The surface we are looking at belongs to YajI, an uncharacterized lipoprotein from Escherichia coli. Most of it runs along a helix, where valines, methionines and leucines form a greasy stripe bordered by polar side chains. At one end it spreads onto neighboring loops and strands. Covering it is a 73-residue minibinder with two helices.

Here is the target: CVQQSEVRQMKHSVSTLNQEMTQLNQETVKITQQNRLNAKSSSGVYLLPGAKTPARLESQIGTLRMSLVNITPDADGTTLTLRIQGESNDPLPAFSGTVEYGQIQGTIDNFQEINVQNQLINAPASVLAPSDVDIPLQLKGISVDQLGFVRIHDIQPVMQ

And here is the starting binder: DELDGLSPGQREARQRRLREQARRVREVRRGMRIILNPAIRYLREFEAKLGPGDTEIRAFIREMIAMFQSLIQ

Modelled complex:
Amino acid sequence: CVQQSEVRQMKHSVSTLNQEMTQLNQETVKITQQNRLNAKSSSGVYLLPGAKTPARLESQIGTLRMSLVNITPDADGTTLTLRIQGESNDPLPAFSGTVEYGQIQGTIDNFQEINVQNQLINAPASVLAPSDVDIPLQLKGISVDQLGFVRIHDIQPVMQ
Amino acid sequence: DELDGLSPGQREARQRRLREQARRVREVRRGMRIILNPAIRYLREFEAKLGPGDTEIRAFIREMIAMFQSLIQ
Repeated sequence: CVQQSEVRQMKHSVSTLNQEMTQLNQETVKITQQNRLNAKSSSGVYLLPGAKTPARLESQIGTLRMSLVNITPDADGTTLTLRIQGESNDPLPAFSGTVEYGQIQGTIDNFQEINVQNQLINAPASVLAPSDVDIPLQLKGISVDQLGFVRIHDIQPVMQ
Repeated sequence: DELDGLSPGQREARQRRLREQARRVREVRRGMRIILNPAIRYLREFEAKLGPGDTEIRAFIREMIAMFQSLIQ
């Protein structure tokens, strides 16, 4: 015969563990998906919000380590910061680029991008190296739960 | 932004980073098995202590075991 206090403790501990492991599993699935997208990509770099891990883009201005931070809901969609870090001892020049975003449907092996939208981004020349450039983005028409991917491409230096 | 501009060394470095991240994912999944296998054993032992009237608790335990098993697959 099992006491009620033992039942309550078991339920609490196991439910907490299940929640934590379910989230960890979801994150590893997204990291795997991000890796597969980036292994196959001919240009640009994919960042999946659920992966919570940076990715590197080889660009005209060098290798850039990119990540998404501070992903929060907004009245019109989703707000986030695109963090771009140069990996050289030289500061990054002023640059422009294109950010694609949308939803992902399907499995790791077979997925589709839907409701894809684009934004242009710009950053001024960096003063210090290694450079750490934060670009705030407002992604209209997509909720945090719907945001499946962000892709950055066409990074170009901006001349005077 | 195009892969066409990558040197052989840059391509190799990119592939190494992707392999490293895949290895880290495998390590995380191994850690999950290390945690979840004893949790499954604990739940089975808890279930064995239950009487015939504890149907709700038994159902909860069996559901949790199934969920944990699916997470380590």

All the structures and outcomes we will discuss are computational predictions about the interface, not measurements. Each mutant is made from the working design, the best so far, and compared with it.

## Mutant 1: position 21

We begin in the binder's first helix with Gln21 to Asn, and predicted binding is slightly improved. Glutamine rests against the target's Ile31, whereas asparagine, one methylene shorter, hydrogen-bonds to the target's Asn35. The shorter reach may place the amide better for that partner. Asn21 joins the working design.

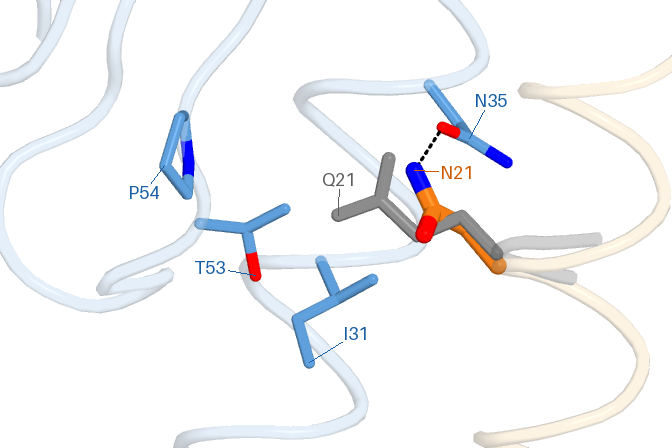
Gln21 to Asn, with the old side chain in gray, the new one in orange, and target residues including Ile31 and Asn35 in blue. Only one of the repeated predictions is pictured each time, with dashes for its possible hydrogen bonds; the text follows the consensus of the predictions, so the two can differ.

## Mutant 2: positions 10, 42 and 46

Gln10 to His, Tyr42 to Met and Phe46 to Leu, all in the first helix, are strongly disfavored by the calculation. Beforehand, Gln10 touches the target's Glu58, Tyr42 meets its Met10, and Phe46 spans its Val2, Glu6, Val7 and Met10. The mutant cannot be placed reliably, so we have no new contacts to read. Losing both aromatic rings around Met10 is a plausible cause, though the mutations are not separated. We keep none.

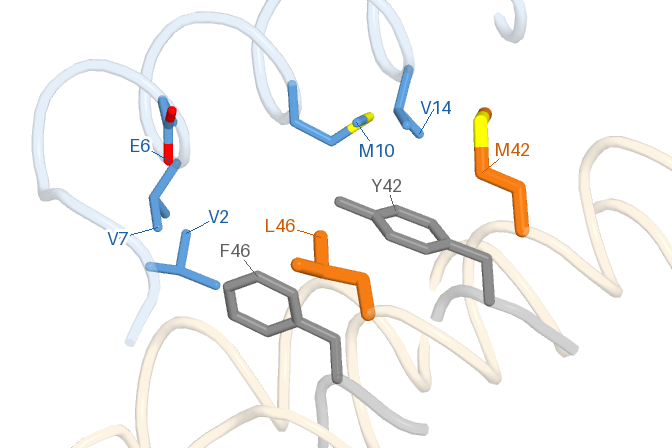
Phe46 to Leu and Tyr42 to Met, with target Val2, Glu6, Val7, Met10 and Val14.

## Mutant 3: positions 1, 2, 57 and 64

Now take Asp1 to Pro, Glu2 to Asn, Ile57 to Asp and Met64 to Asn. Together they are expected to help. The first two, in the opening loop, have no lasting target contact before or after. In the second helix, position 57 trades hydrophobic contact with the target's Val7 for a salt bridge to its Lys11. Position 64 stays against target Val14 and now hydrogen-bonds to target Asn18. We cannot assign individual credit here, and all four go forward.

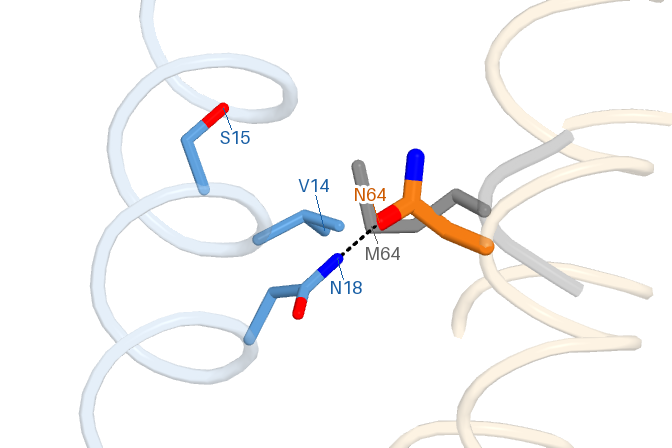
Met64 to Asn, beside target Val14, Ser15 and Asn18.

## Mutant 4: position 22

With Ala22 to Asp, in the first helix, predicted binding is reduced. Alanine only grazes the target's Asn35. Aspartate hydrogen-bonds to it, but the backbone of binder Leu18 loses its own bond to that residue. A larger side chain may disturb the fit, and a new backbone bond between binder Asn2 and target Ser42 apparently fails to compensate. Alanine stays.

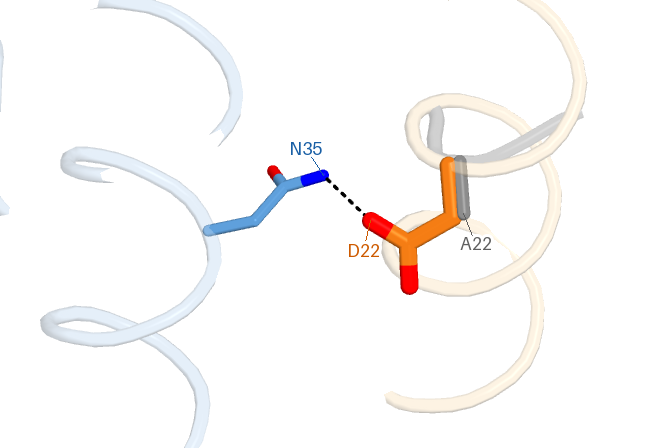
Ala22 to Asp, next to target Asn35.

## Mutant 5: positions 2, 17, 21 and 47

Combining Asn2 to Asp, Arg17 to Glu, Asn21 to Gln and Glu47 to Leu leaves predicted binding essentially unchanged. Arg17 has mixed company: a salt bridge with target Glu58 and a like charge nearby in target Arg56. Glutamate gives up both and bonds to the Arg56 backbone, perhaps an even trade. Gln21 touches target Asn35 without the hydrogen bond, while positions 2 and 47 make no stable contact. The working design stands.

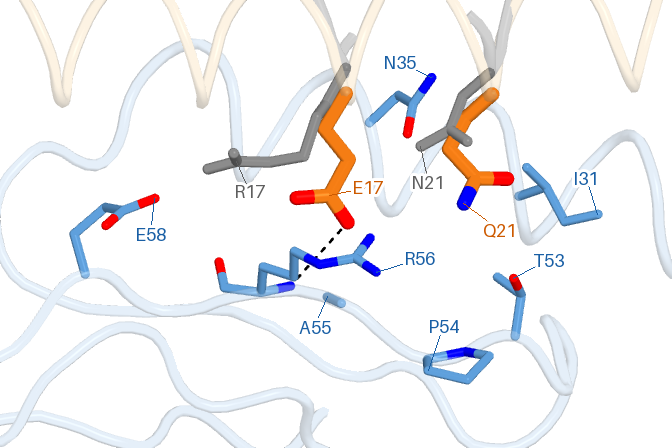
Arg17 to Glu and Asn21 to Gln, with target Ile31, Asn35, Arg56 and Glu58.

## Mutant 6: position 49

Lys49 to Arg, at the end of the first helix, makes little difference in silico. Arginine keeps the contact with target Val2 and adds a salt bridge to target Glu6. Elsewhere, binder Asn2 gains backbone hydrogen bonds and binder Leu6 leaves target Glu58. An extra charge pair need not pay, possibly because water competes for both partners. We retain lysine.

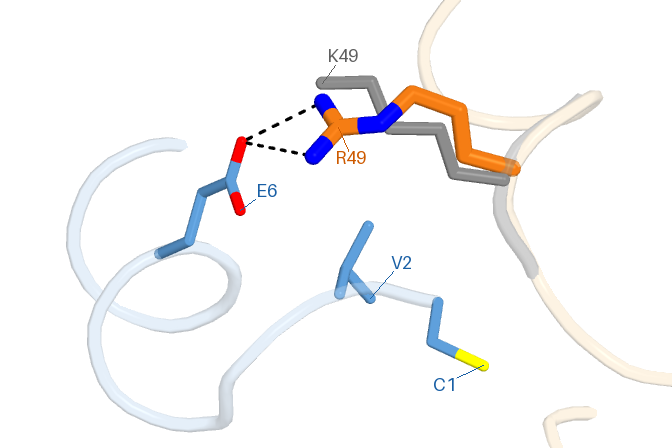
Lys49 to Arg, near target Cys1, Val2 and Glu6.

## Mutant 7: position 64

Asn64 to Met restores the starting residue, and the result is expected to be a stronger binder. The hydrogen bond to target Asn18 goes, and methionine lies against both that residue and target Val14. Binder Arg14 also gains a bond to the backbone of target Gly44. A long nonpolar side chain probably suits the stripe better, which suggests that mutant 3 owed its gain to its other mutations. We adopt Met64.

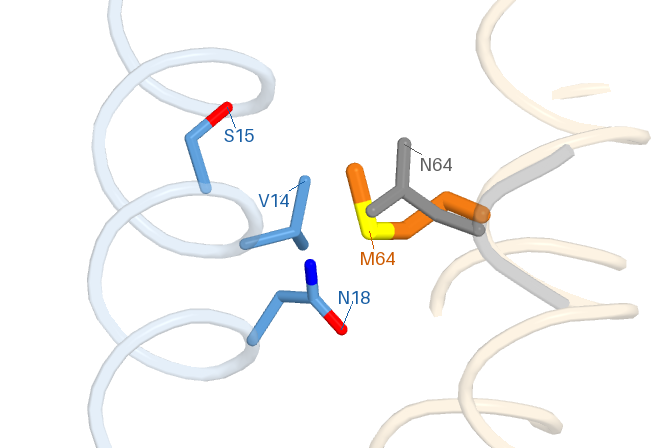
Asn64 to Met, with target Val14, Ser15 and Asn18.

## Mutant 8: positions 4, 10, 17 and 64

For Asp4 to Glu, Gln10 to Glu, Arg17 to Gln and Met64 to Asn, predicted binding is about unchanged. Position 4 leaves the target's Ser43 and like-charged Asp154, and position 10 now only brushes its Glu58. Neutral Gln17 bonds to the backbone of target Arg56, while Asn64 bonds to target Asn18 again. Relief of charge repulsion may offset the loss of methionine. Nothing is carried forward.

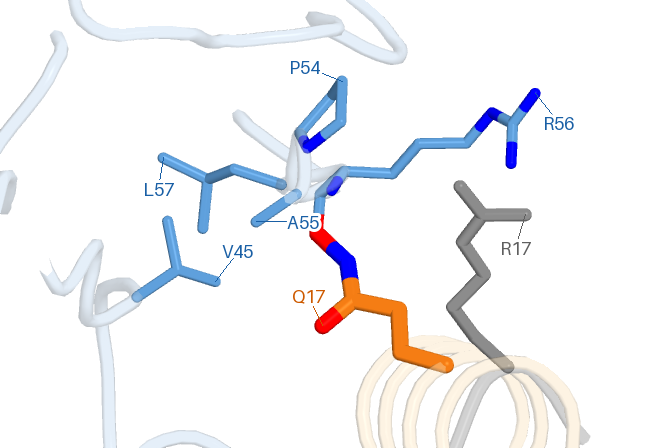
Arg17 to Gln, beside target Ala55, Arg56 and Leu57.

## Mutant 9: position 42

Tyr42 to Phe underperforms in silico. Only a hydroxyl is removed, and either ring meets the target's Met10, so the local contact does not explain the result. The cost may be indirect: despite some new contacts elsewhere, binder Arg14, Leu18 and Phe68 lose their hold on target Gly44, Asn38 and Val14, respectively. Tyrosine remains.

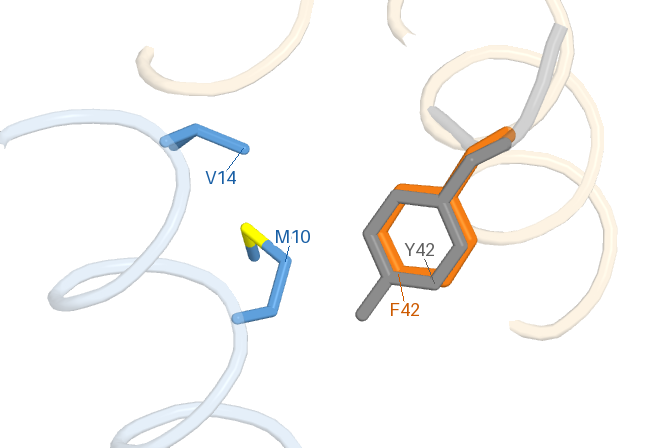
Tyr42 to Phe, with target Met10 and Val14.

## Mutant 10: position 71

Near the end of the second helix, Leu71 to Met is neither favored nor disfavored by the calculation. Both side chains cover the target's Met21 and Asn25, and methionine also reaches its Thr22, with some hydrogen bonds and charge pairing rearranged farther away. Either hydrophobic residue seems adequate, and we stay with leucine.

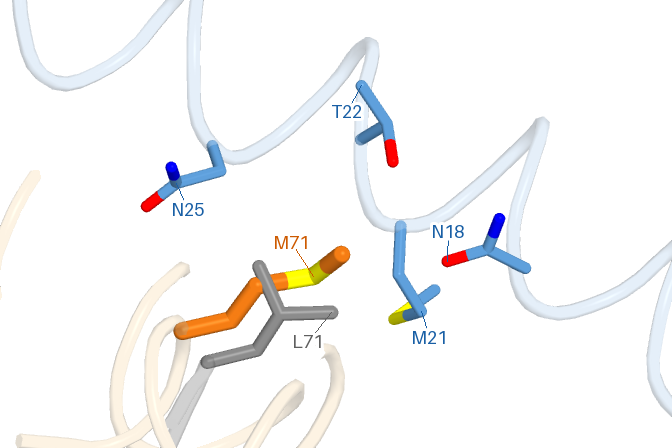
Leu71 to Met, among target Asn18, Met21, Thr22 and Asn25.

## Mutant 11: position 22

Ala22 to Tyr is expected to hurt. The ring makes fuller contact with target Asn35, but binder Leu18 loses target Asn38, and binder Arg14 loses its bond to target Gly44. An acid and an aromatic have now both fallen short here, suggesting that smallness is what matters. We keep Ala22.

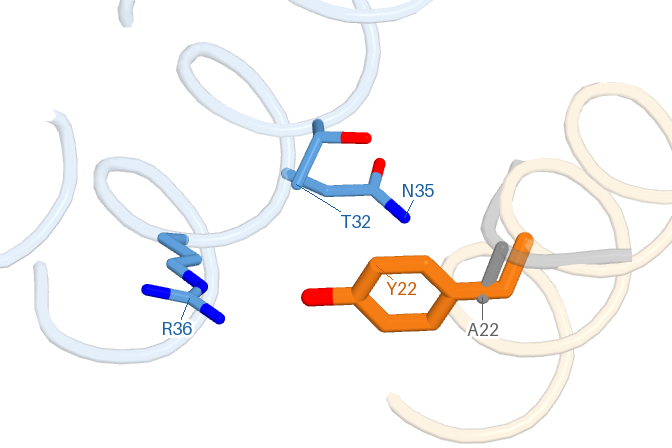
Ala22 to Tyr, near target Thr32, Asn35 and Arg36.

## Mutant 12: positions 5, 6 and 60

The mutant carrying Gly5 to Ser, Leu6 to Met and Phe60 to Trp slightly outperforms the working design in silico. Position 5 still skims target Ser42, and Met6 exchanges leucine's firmer contact with target Glu58 for light touches there and at target Ser41 and Ser42. In the second helix, Trp60 covers the same target residues as phenylalanine: Met10, Lys11 and Val14. The larger ring may help, as may new contacts from binder Leu3 and Asp4 to target Gln156 and Asp154, respectively. All three mutations are kept.

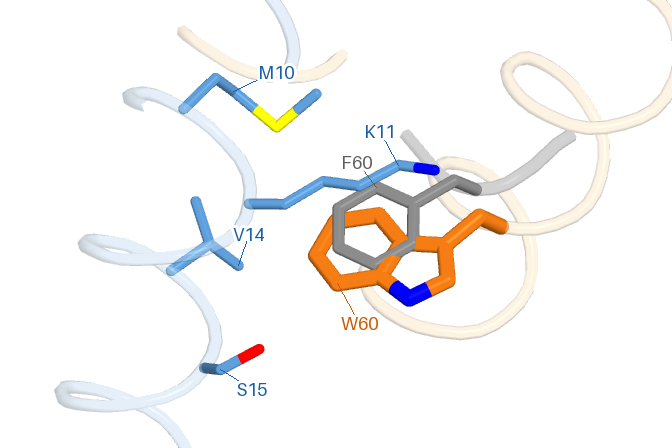
Phe60 to Trp, with target Met10, Lys11, Val14 and Ser15.

## Mutant 13: positions 17, 57 and 71

Arg17 to Glu, Asp57 to Phe and Leu71 to Asn give what is expected to be a much weaker binder. Glu17 bonds to the backbone of target Arg56 but loses the salt bridge to target Glu58. Phe57 lies across the target's Val7, Met10 and Lys11, sacrificing the Lys11 salt bridge. Asn71 leaves target Asn25 and sets a polar group against target Met21. Since Glu17 was tolerated in mutant 5, suspicion falls on the other two, though neither is isolated. We discard the set.

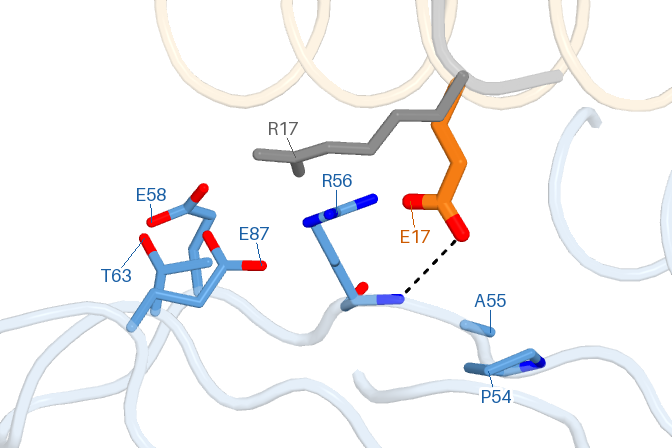
Arg17 to Glu, near target Ala55, Arg56 and Glu58.

## Mutant 14: positions 21, 42, 59 and 67

With Asn21 to Gln, Tyr42 to Phe, Ala59 to Arg and Met67 to Ile, predicted binding is roughly unchanged. This time Gln21 both touches target Ile31 and bonds to target Asn35, so the longer amide can also make that bond. Phe42 still meets target Met10, position 59 has no settled partner, and position 67 remains at the fringe of target Asn18. The contacts leave it unclear why Phe42 is tolerated in this company. None of these is adopted.

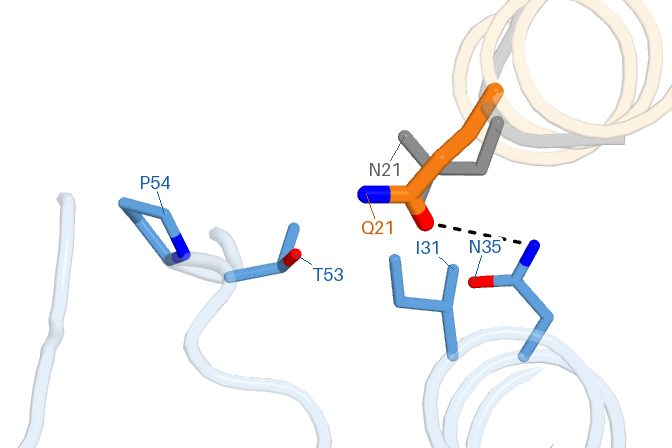
Asn21 to Gln, with target Ile31, Asn35, Thr53 and Pro54.

## The overall picture

The best design is mutant 12, with predicted binding greatly improved over the start and a confidently modelled interface. It carries Pro1, Asn2, Ser5, Met6, Asn21, Asp57 and Trp60.

Its sequence is: PNLDSMSPGQREARQRRLRENARRVREVRRGMRIILNPAIRYLREFEAKLGPGDTEDRAWIREMIAMFQSLIQ

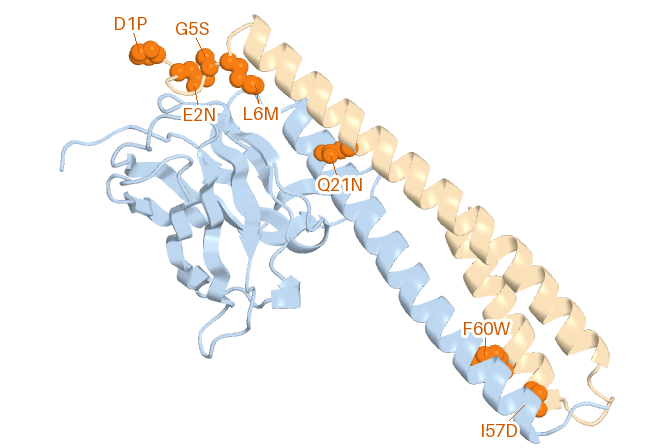
The final complex, with the target in pale blue, the binder in pale orange, and side chains that differ from the start as orange spheres.

So what does YajI want from a binder? The predictions favor hydrophobic cover along its helix: aromatic binder residues at 42, 46 and 60 around target Met10, preferably with tyrosine at 42, then methionine at 64 and leucine or methionine at 71. Binder Val25, Val28, Met32, Leu36, Leu43 and Phe68 extend that cover, although they were never varied.

Along the edges, the predictions favor an amide at binder position 21 that bonds to target Asn35 and, less certainly, an acid at 57 facing target Lys11. Binder position 17 appears more forgiving. They argue against enlarging Ala22, removing the rings at 42 and 46 together, or combining a lost salt bridge at 57 with a polar residue at 71.